# Nanobody variants against translation initiation factor 2 subunit beta

The starting design is a 122-residue nanobody that lays its CDR3 loop alongside a strand of its target, translation initiation factor 2 subunit beta. All structures and effects on binding here are computed, not measured.

Target sequence: MEYDDMLDRAMEETPEIDGTSERFEVPDPDIRQEGNVTVYENFQSTCSRLGREDDHVMKFLQNDLGTSGHIDESGRVRLTGEFDATRIEASIDEYVDEFVLCSECGLPDTQLEREQGALLLRCEACGARSATSE

Starting design: EVQLVESGGGVVQPGGSLRLSCAASGFTERTLGEYWYRQAAGIERELIASILDSGGTFYVDSVKGRFTISRDNSENTMYLQMNSLRAEDTGLYYCARFVSTGGGRYDFALYWGQGTLVTVSS

Here is the predicted structure of the unmutated complex.
């Protein structure tokens, strides 16, 4: 097989990559006030985009905001208190820094794994394992 | 329009060396990290080396000690020096750049080049 043919075959066997870029985007929070309750309308889709369990993200929000809440049947979070979108954004950003972005390579291709009582961040891009605050 | 263009690929014998280049142009967004990936036939593209905006570097175990990532900011070019090449290093090598897309917090993009072929064979 000629060198040029080898290159052509390698290019043909390359898995499809979406254009020249891939996006990682944390959705802007969709926040609605119901009296003394803050409703995070797009909570479930945000967790899906982050690749994280709803309960874990919600527990983080409660601790960071200093409040309590629950996930309703529609996947929305209902938090006691009045929090605007900017405050919720800041809380989600801290979650991403601690539990989503790899500390070694900086990429968001990561998963959380519980090992011997510690919660570790395992990077699927570089293979690094790092400790989280939990 | 942003571009990443790899060069320096070729055919080399086991134990040989190659230096890959990744020339970047058109980027106005803040760079968070720069990366080399490789893809062997039938295998998913894998990250092999990174250099972060801070200057920190990382290598996967299979290339550690043999490959060195570096960059020349004055030329807007990243390099991968590959020494002691092995048959299993054969593949298509891509550079990538992870940037903040501006405007929003945590709005990021990973841009790719088109690849340069490295063949290690006797």
């Amino acid at each position: 097989m000629e060198y040029d043919d080898m290159l052509d075959r390698a290019m043909e066997e390359t898995p499809e990559i979406d254009g020249t870029s891939e996006r990682f985007e944390v959705p802007d929070p969709d926040i609605r006030q119901e009296g003394n309750v803050t409703v995070y309308e797009n909570f479930q889709s945000t967790c899906s985009r982050l690749g994280r369990e709803d309960d874990h993200v919600m527990k983080f929000l409660q601790n960071d905001l200093g409040t309590s809440g629950h996930i309703d049947e529609s996947g929305r979070v209902r938090l006691t208190g009045e929090f605007d979108a900017t405050r919720i954004e800041a809380s989600i950003d801290e979650y991403v820094d601690e539990f989503v972005l790899c500390s070694e390579c900086g990429l968001p291709d990561t998963q959380l794994e519980r090992e011997q009582g510690a919660l570790l961040l395992r990077c699927e891009a570089c293979g690094a394992r790092s400790a989280t605050s939990e | 329009e942003v571009q990443l263009v790899e060069s320096g690929g070729g055919v080399v014998q086991p134990g040989g060396s190659l230096r890959l280049s990744c020339a970047a142009s058109g980027f106005t967004e803040r760079t968070l990290g720069e990366y080399w990936y490789r893809q062997a036939a039938g295998i998913e593209r894998e990250l092999i080396a990174s250099i972060l905006d801070s200057g920190g570097t990382f290598y996967v175990d299979s290339v550690k000690g043999r490959f060195t990532i570096s960059r020349d900011n004055s030329e807007n070019t990243m390099y991968l020096q590959m020494n002691s090449l092995r048959a299993e290093d054969t593949g298509l090598y891509y550079c990538a750049r992870f940037v903040s897309t501006g405007g929003g917090r945590y709005d990021f993009a990973l841009y790719w080049g088109q690849g340069t072929l490295v063949t290690v064979s006797s």

Numbering is sequential along each chain, with no antibody scheme. Binder residues Tyr106, Phe108, Leu110 and Trp112 pair backbone to backbone with target Val26, Phe24, Glu22 and Thr20, respectively. Tyr106 also reaches the target helix bearing Asp93, Val96 and Asp97. Nearby, the binder's Tyr35, Leu47, Leu52, Phe58 and Phe98 cover the target loops around Cys105, Leu107 and Cys126. Every replacement is in the binder, and each variant is compared with the working design, the best so far.

1. For the Tyr106Arg variant, the interface is predicted to bind far better. Tyrosine hydrogen-bonds to target Asp97; arginine makes a salt bridge there and keeps the backbone pairing with Val26, though it gives up packing against Val96. A positive charge probably suits this acidic helix. This becomes the working design.

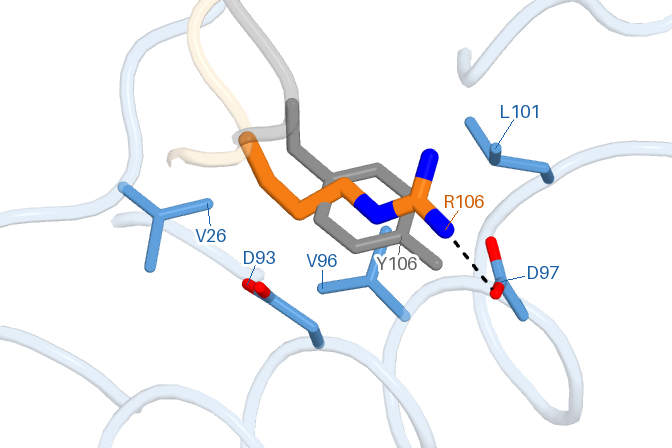
Tyr106Arg beside target Val26, Asp93 and Asp97, with the old side chain gray, the new one orange and target residues blue. Each close-up shows one of several predicted models, with close polar atoms joined by dashes; the text goes by what most predictions agree on, which may be fewer bonds.

2. The Gly104Tyr + Arg106Tyr variant's engagement with the target likely fades. Binder Tyr104 only grazes target Glu89, while Tyr106 trades the Asp97 salt bridge for a hydrogen bond. Given the first variant, the lost charge is the probable cause, though position 104 may contribute.

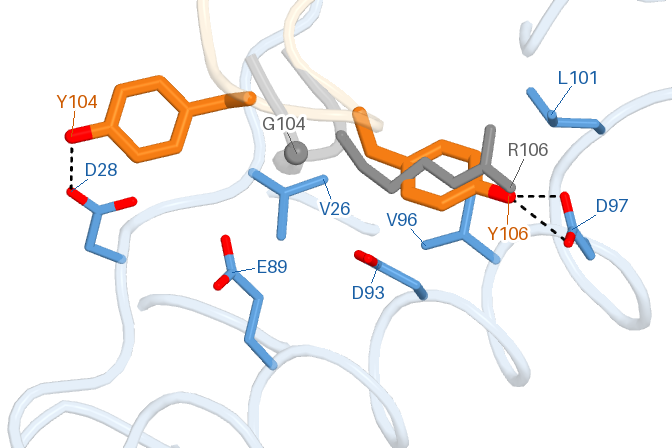
Gly104Tyr + Arg106Tyr near target Glu89, Asp93 and Asp97.

3. The interface after Leu110Trp is plausibly far less stable. Leucine pairs with the backbone of target Glu22 and rests against target Leu107; with tryptophan, no reliable binding arrangement emerges. The indole may be too large to fit between strand and loop.

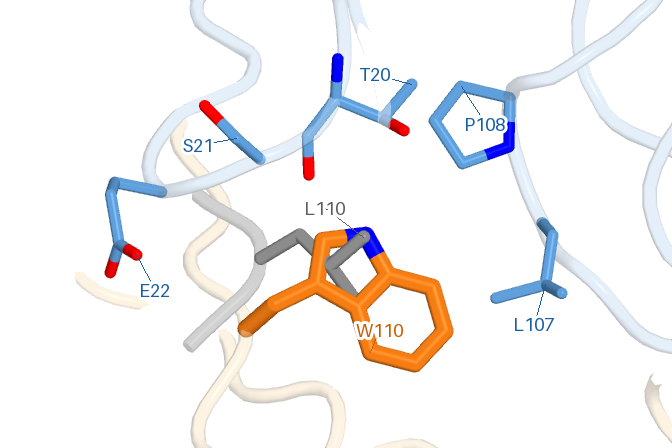
Leu110Trp beside target Glu22, Leu107 and Pro108.

4. With Arg105Leu, the target is expected to find this binder a tighter partner. Arginine's salt bridges to target Asp28 and Glu89 give way to leucine packing against Asp93, Val96, Asp97 and Leu101, plus a backbone hydrogen bond to Asp93. Binder Arg106 also gains contact with target Ile92 and a salt bridge to Asp93. The loop seems to bury more nonpolar surface while still pairing charges. Leu105 is carried forward.

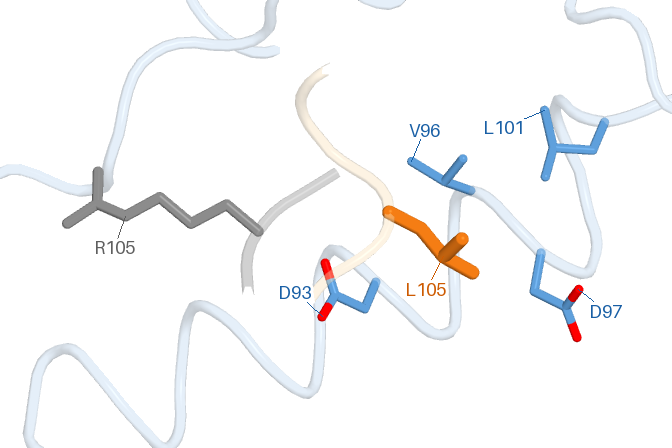
Arg105Leu near target Asp93, Val96 and Leu101, with the old binder laid onto the new pose.

5. If the binder takes on Asp107Leu + Tyr111Phe, its engagement will likely be preserved. Leucine removes a negative charge near target Glu25 and Asp28 and leans on Glu25. Phenylalanine stays against target Ser21 but loses the hydrogen bond to Arg23. The effects may cancel, or both may be small. Neither replacement is kept.

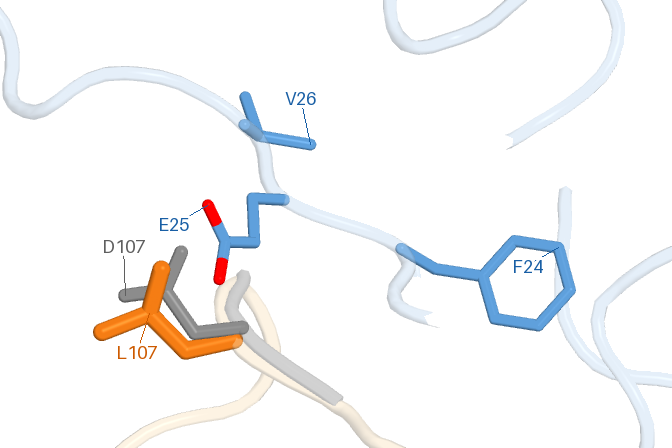
Asp107Leu beside target Phe24, Glu25 and Val26.

6. For Ser50Lys + Tyr111Trp, predicted binding is far worse, with no dependable placement of the binder. Serine only brushes target Glu104 and Cys105, while tyrosine engages target Ser21 and Arg23. Either larger side chain could crowd the interface, and their effects cannot be separated.

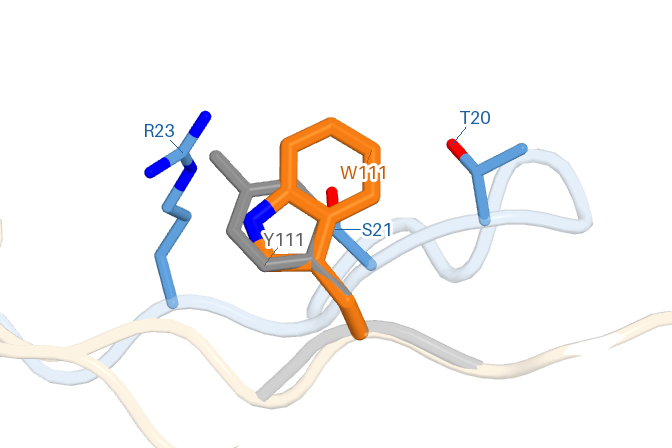
Tyr111Trp near target Ser21 and Arg23, laid onto the earlier design's pose.

7. The Tyr35Gly + Leu110Phe variant's engagement likely fades sharply, and no convincing complex forms. Glycine removes the side chain that contacts target Cys105 and Leu107, while phenylalanine adds bulk where the binder pairs with target Glu22. Either could be responsible.

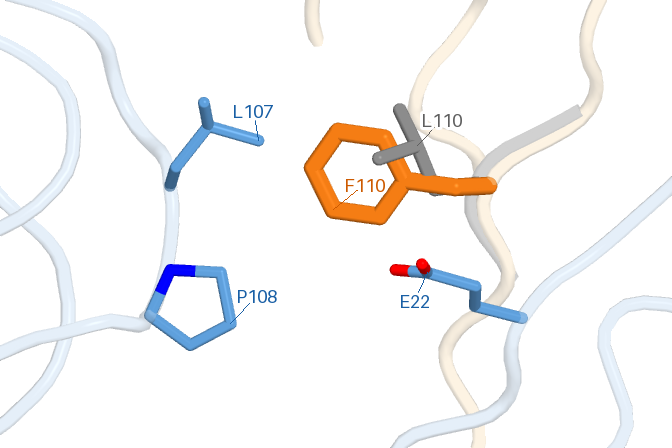
Leu110Phe near target Glu22, Leu107 and Pro108, laid onto the earlier design's pose.

8. After Tyr111Asn, the interface is plausibly much less stable. Asparagine hydrogen-bonds to target Ser21, but tyrosine's packing there and its bond to Arg23 disappear. The binder shifts, its Phe108 leaving target Val96 and its Trp112 losing the backbone bond to target Thr20. The ring probably helps seat this end of the loop.

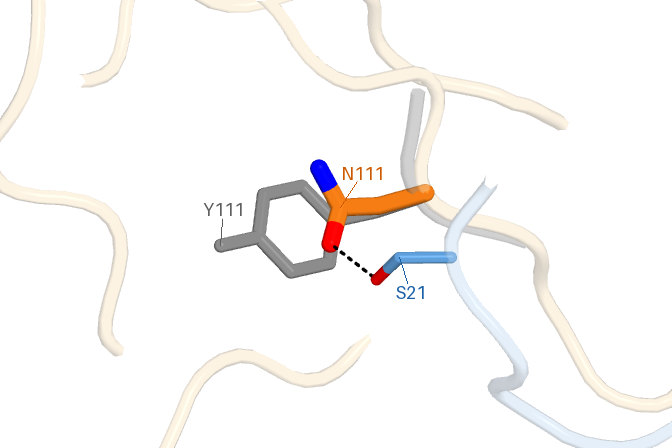
Tyr111Asn beside target Ser21, with the old binder laid onto the new pose.

9. With Gly104Ser, the target is expected to find the binder a looser partner. Both residues merely skim target Asp93, so the contacts do not explain the loss. The loop may favor a backbone shape that glycine adopts more easily.

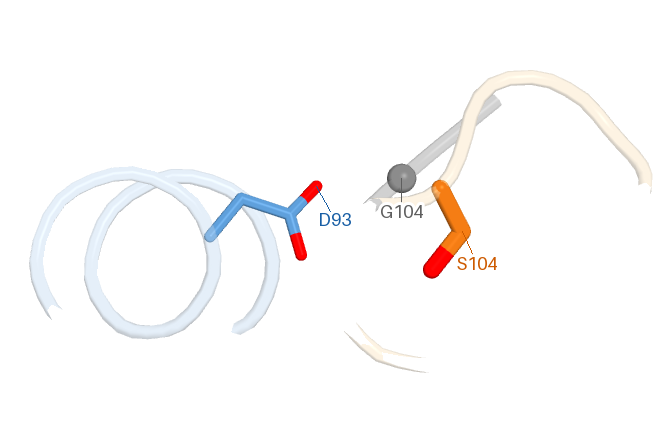
Gly104Ser beside target Asp93.

10. If the binder takes on Tyr35Arg, its engagement will likely be severely impaired. Tyrosine lies against target Cys105 and Leu107 and hydrogen-bonds to the Cys105 backbone; with arginine, the binder finds no credible seat. A flexible, charged chain seems a poor substitute for that ring.

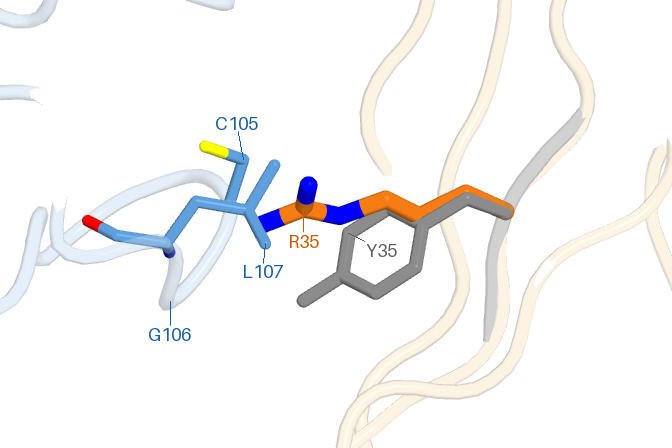
Tyr35Arg near target Cys105 and Leu107, laid onto the earlier design's pose.

11. For Asp107Asn + Phe108Leu, the modelled interface binds better. Asparagine removes the like charge near target Glu25 and Asp28 and makes only light contact. Leucine keeps the backbone bond and packing with target Phe24 but loses Val96 and Leu101, while binder Leu110 regains contact with target Leu107. Reduced repulsion or an easier fit could explain the gain, but neither replacement is tested alone. Both enter the working design.

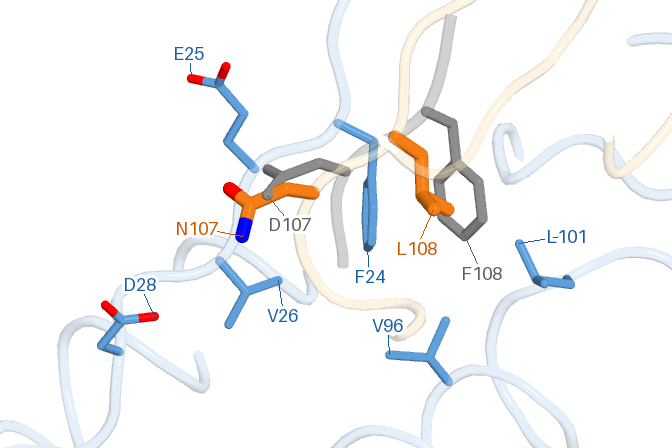
Asp107Asn + Phe108Leu near target Phe24, Glu25, Asp28 and Leu101.

12. The Tyr35Arg + Arg106Tyr variant's engagement likely falls steeply, leaving no trustworthy bound structure. Arg35 is already damaging alone, and Tyr106 removes a charge that now forms salt bridges with target Asp28, Glu89 and Asp93.

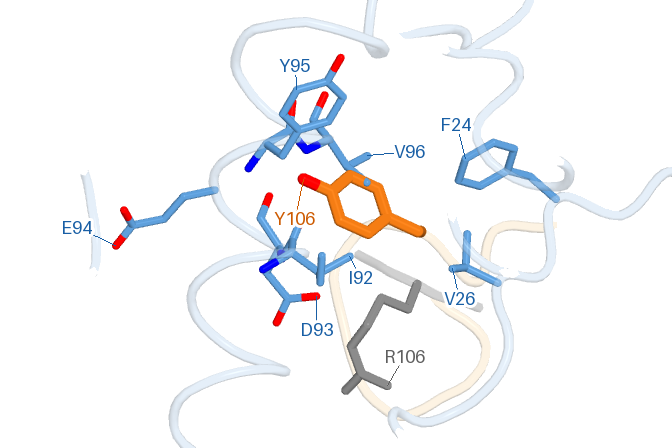
Arg106Tyr near target Val26, Ile92 and Asp93, laid onto the earlier design's pose.

13. The interface after Leu108Gly is plausibly less stable. The backbone bond to target Phe24 survives, but the packing against it goes, and binder Leu105 no longer presses against target Asp93. New hydrogen bonds, from binder Arg106 to target Asp93 and binder Asn107 to target Val26, apparently cannot make up for the lost nonpolar contact.

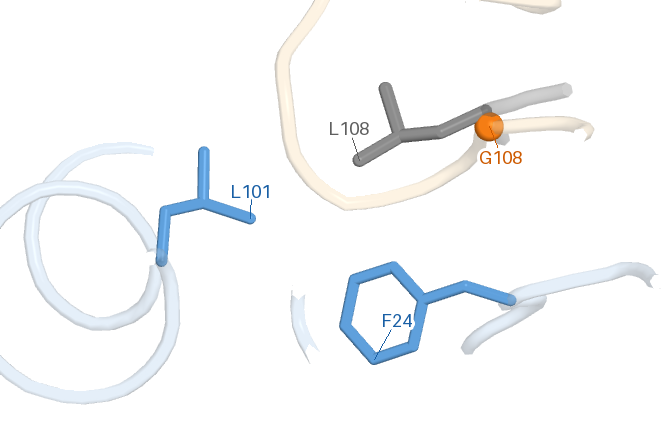
Leu108Gly beside target Phe24 and Leu101.

14. Tyr35Phe is predicted to make the binder a looser partner. The ring still meets target Leu107, but both the hydrogen bond and the packing with Cys105 are lost. Since only the hydroxyl differs, it probably anchors the ring on this loop.

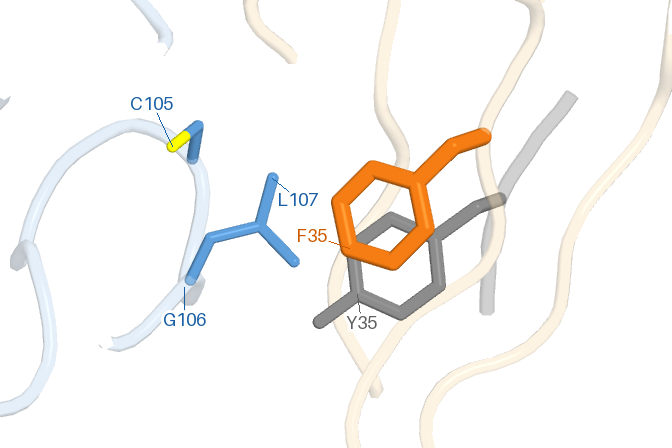
Tyr35Phe beside target Cys105, Gly106 and Leu107.

15. If the binder takes on Phe58Tyr, its engagement will likely be preserved. Both rings lie against target Glu104 and Cys126, and tyrosine adds a hydrogen bond to the Cys126 backbone. That bond may only repay the cost of taking the hydroxyl out of water. The working design keeps Phe58.

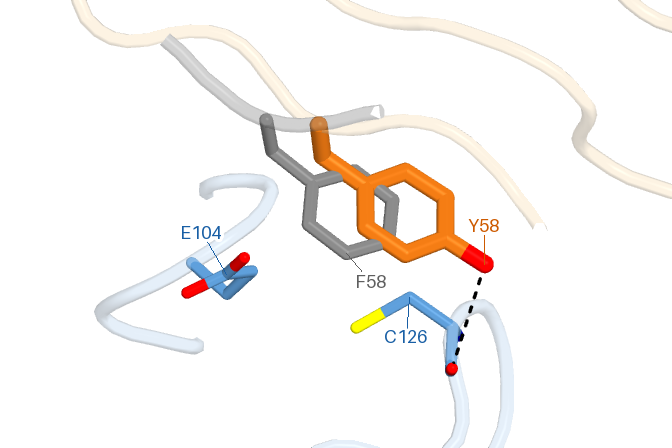
Phe58Tyr beside target Glu104 and Cys126.

16. For Leu52Tyr, the interface is computed to bind worse. Leucine simply rests on target Cys105, whereas tyrosine contacts Glu104 and Cys105 and hydrogen-bonds to their backbones. These added contacts do not account for the loss; accommodating the larger ring may carry a cost.

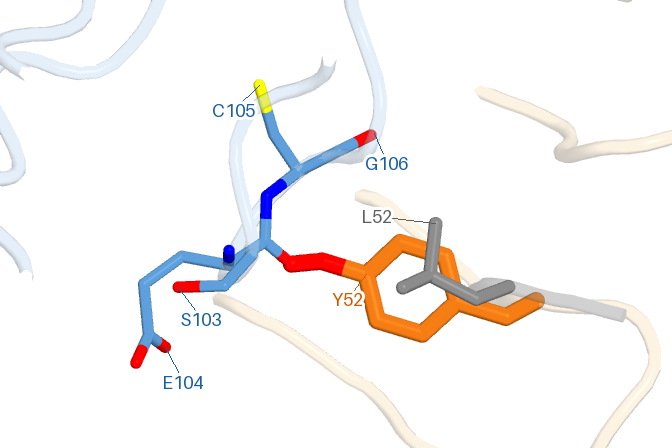
Leu52Tyr beside target Glu104 and Cys105.

17. The Leu105Ile + Leu110Gly variant's engagement likely weakens greatly, and its position on the target becomes uncertain. Isoleucine moves the branch point of the side chain lying against target Val96 and Leu101, while glycine removes the one touching target Leu107 and may loosen the strand pairing. Neither can be singled out.

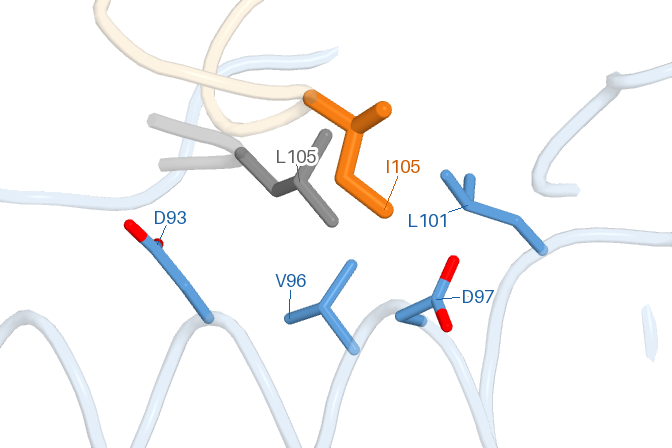
Leu105Ile beside target Asp93, Val96, Asp97 and Leu101.

18. The interface after Phe98Leu is plausibly as stable as before. Phenylalanine covers target Leu107 and Pro108, whereas leucine hardly reaches Gly106 and Leu107. Binder Arg106 gains a backbone hydrogen bond to target Asp93, so the ring's contribution may be either small or compensated. Phe98 stays.

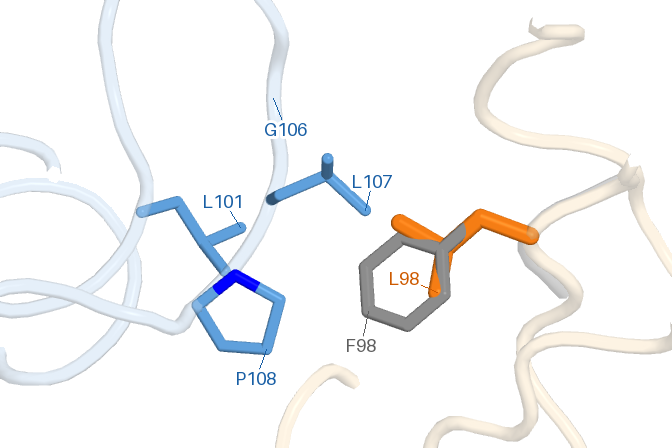
Phe98Leu beside target Gly106, Leu107 and Pro108.

The best design overall is variant 11, which carries Arg105Leu + Tyr106Arg + Asp107Asn + Phe108Leu and is predicted to bind far better than the start.

Final design: EVQLVESGGGVVQPGGSLRLSCAASGFTERTLGEYWYRQAAGIERELIASILDSGGTFYVDSVKGRFTISRDNSENTMYLQMNSLRAEDTGLYYCARFVSTGGGLRNLALYWGQGTLVTVSS

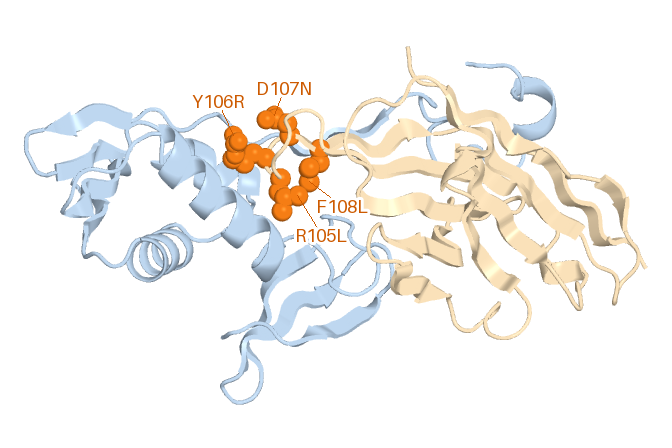
The final complex, with the target pale blue, the binder pale orange and side chains that differ from the start as orange spheres.

The predictions favor a binder whose positions 106, 108, 110 and 112 pair with the target backbone from Val26 to Thr20. On the binder, they favor leucine at 105 against the helix, arginine at 106 among the target's acidic residues, and glycine at 104. Neutral Asn107 and nonpolar Leu108 do well together, with leucine at 110 and a ring of about tyrosine's size at 111. At the target's Cys105 loop, binder Tyr35 is preferred with its hydroxyl intact, while binder positions 58 and 98 tolerate the conservative changes tried.

The changes to avoid in the binder are removing the charge at 106, stripping the side chain from 108, putting arginine at 35 or asparagine at 111, and placing large rings at 52 or 110. Extra hydrogen bonds alone do not reliably improve predicted binding to this target.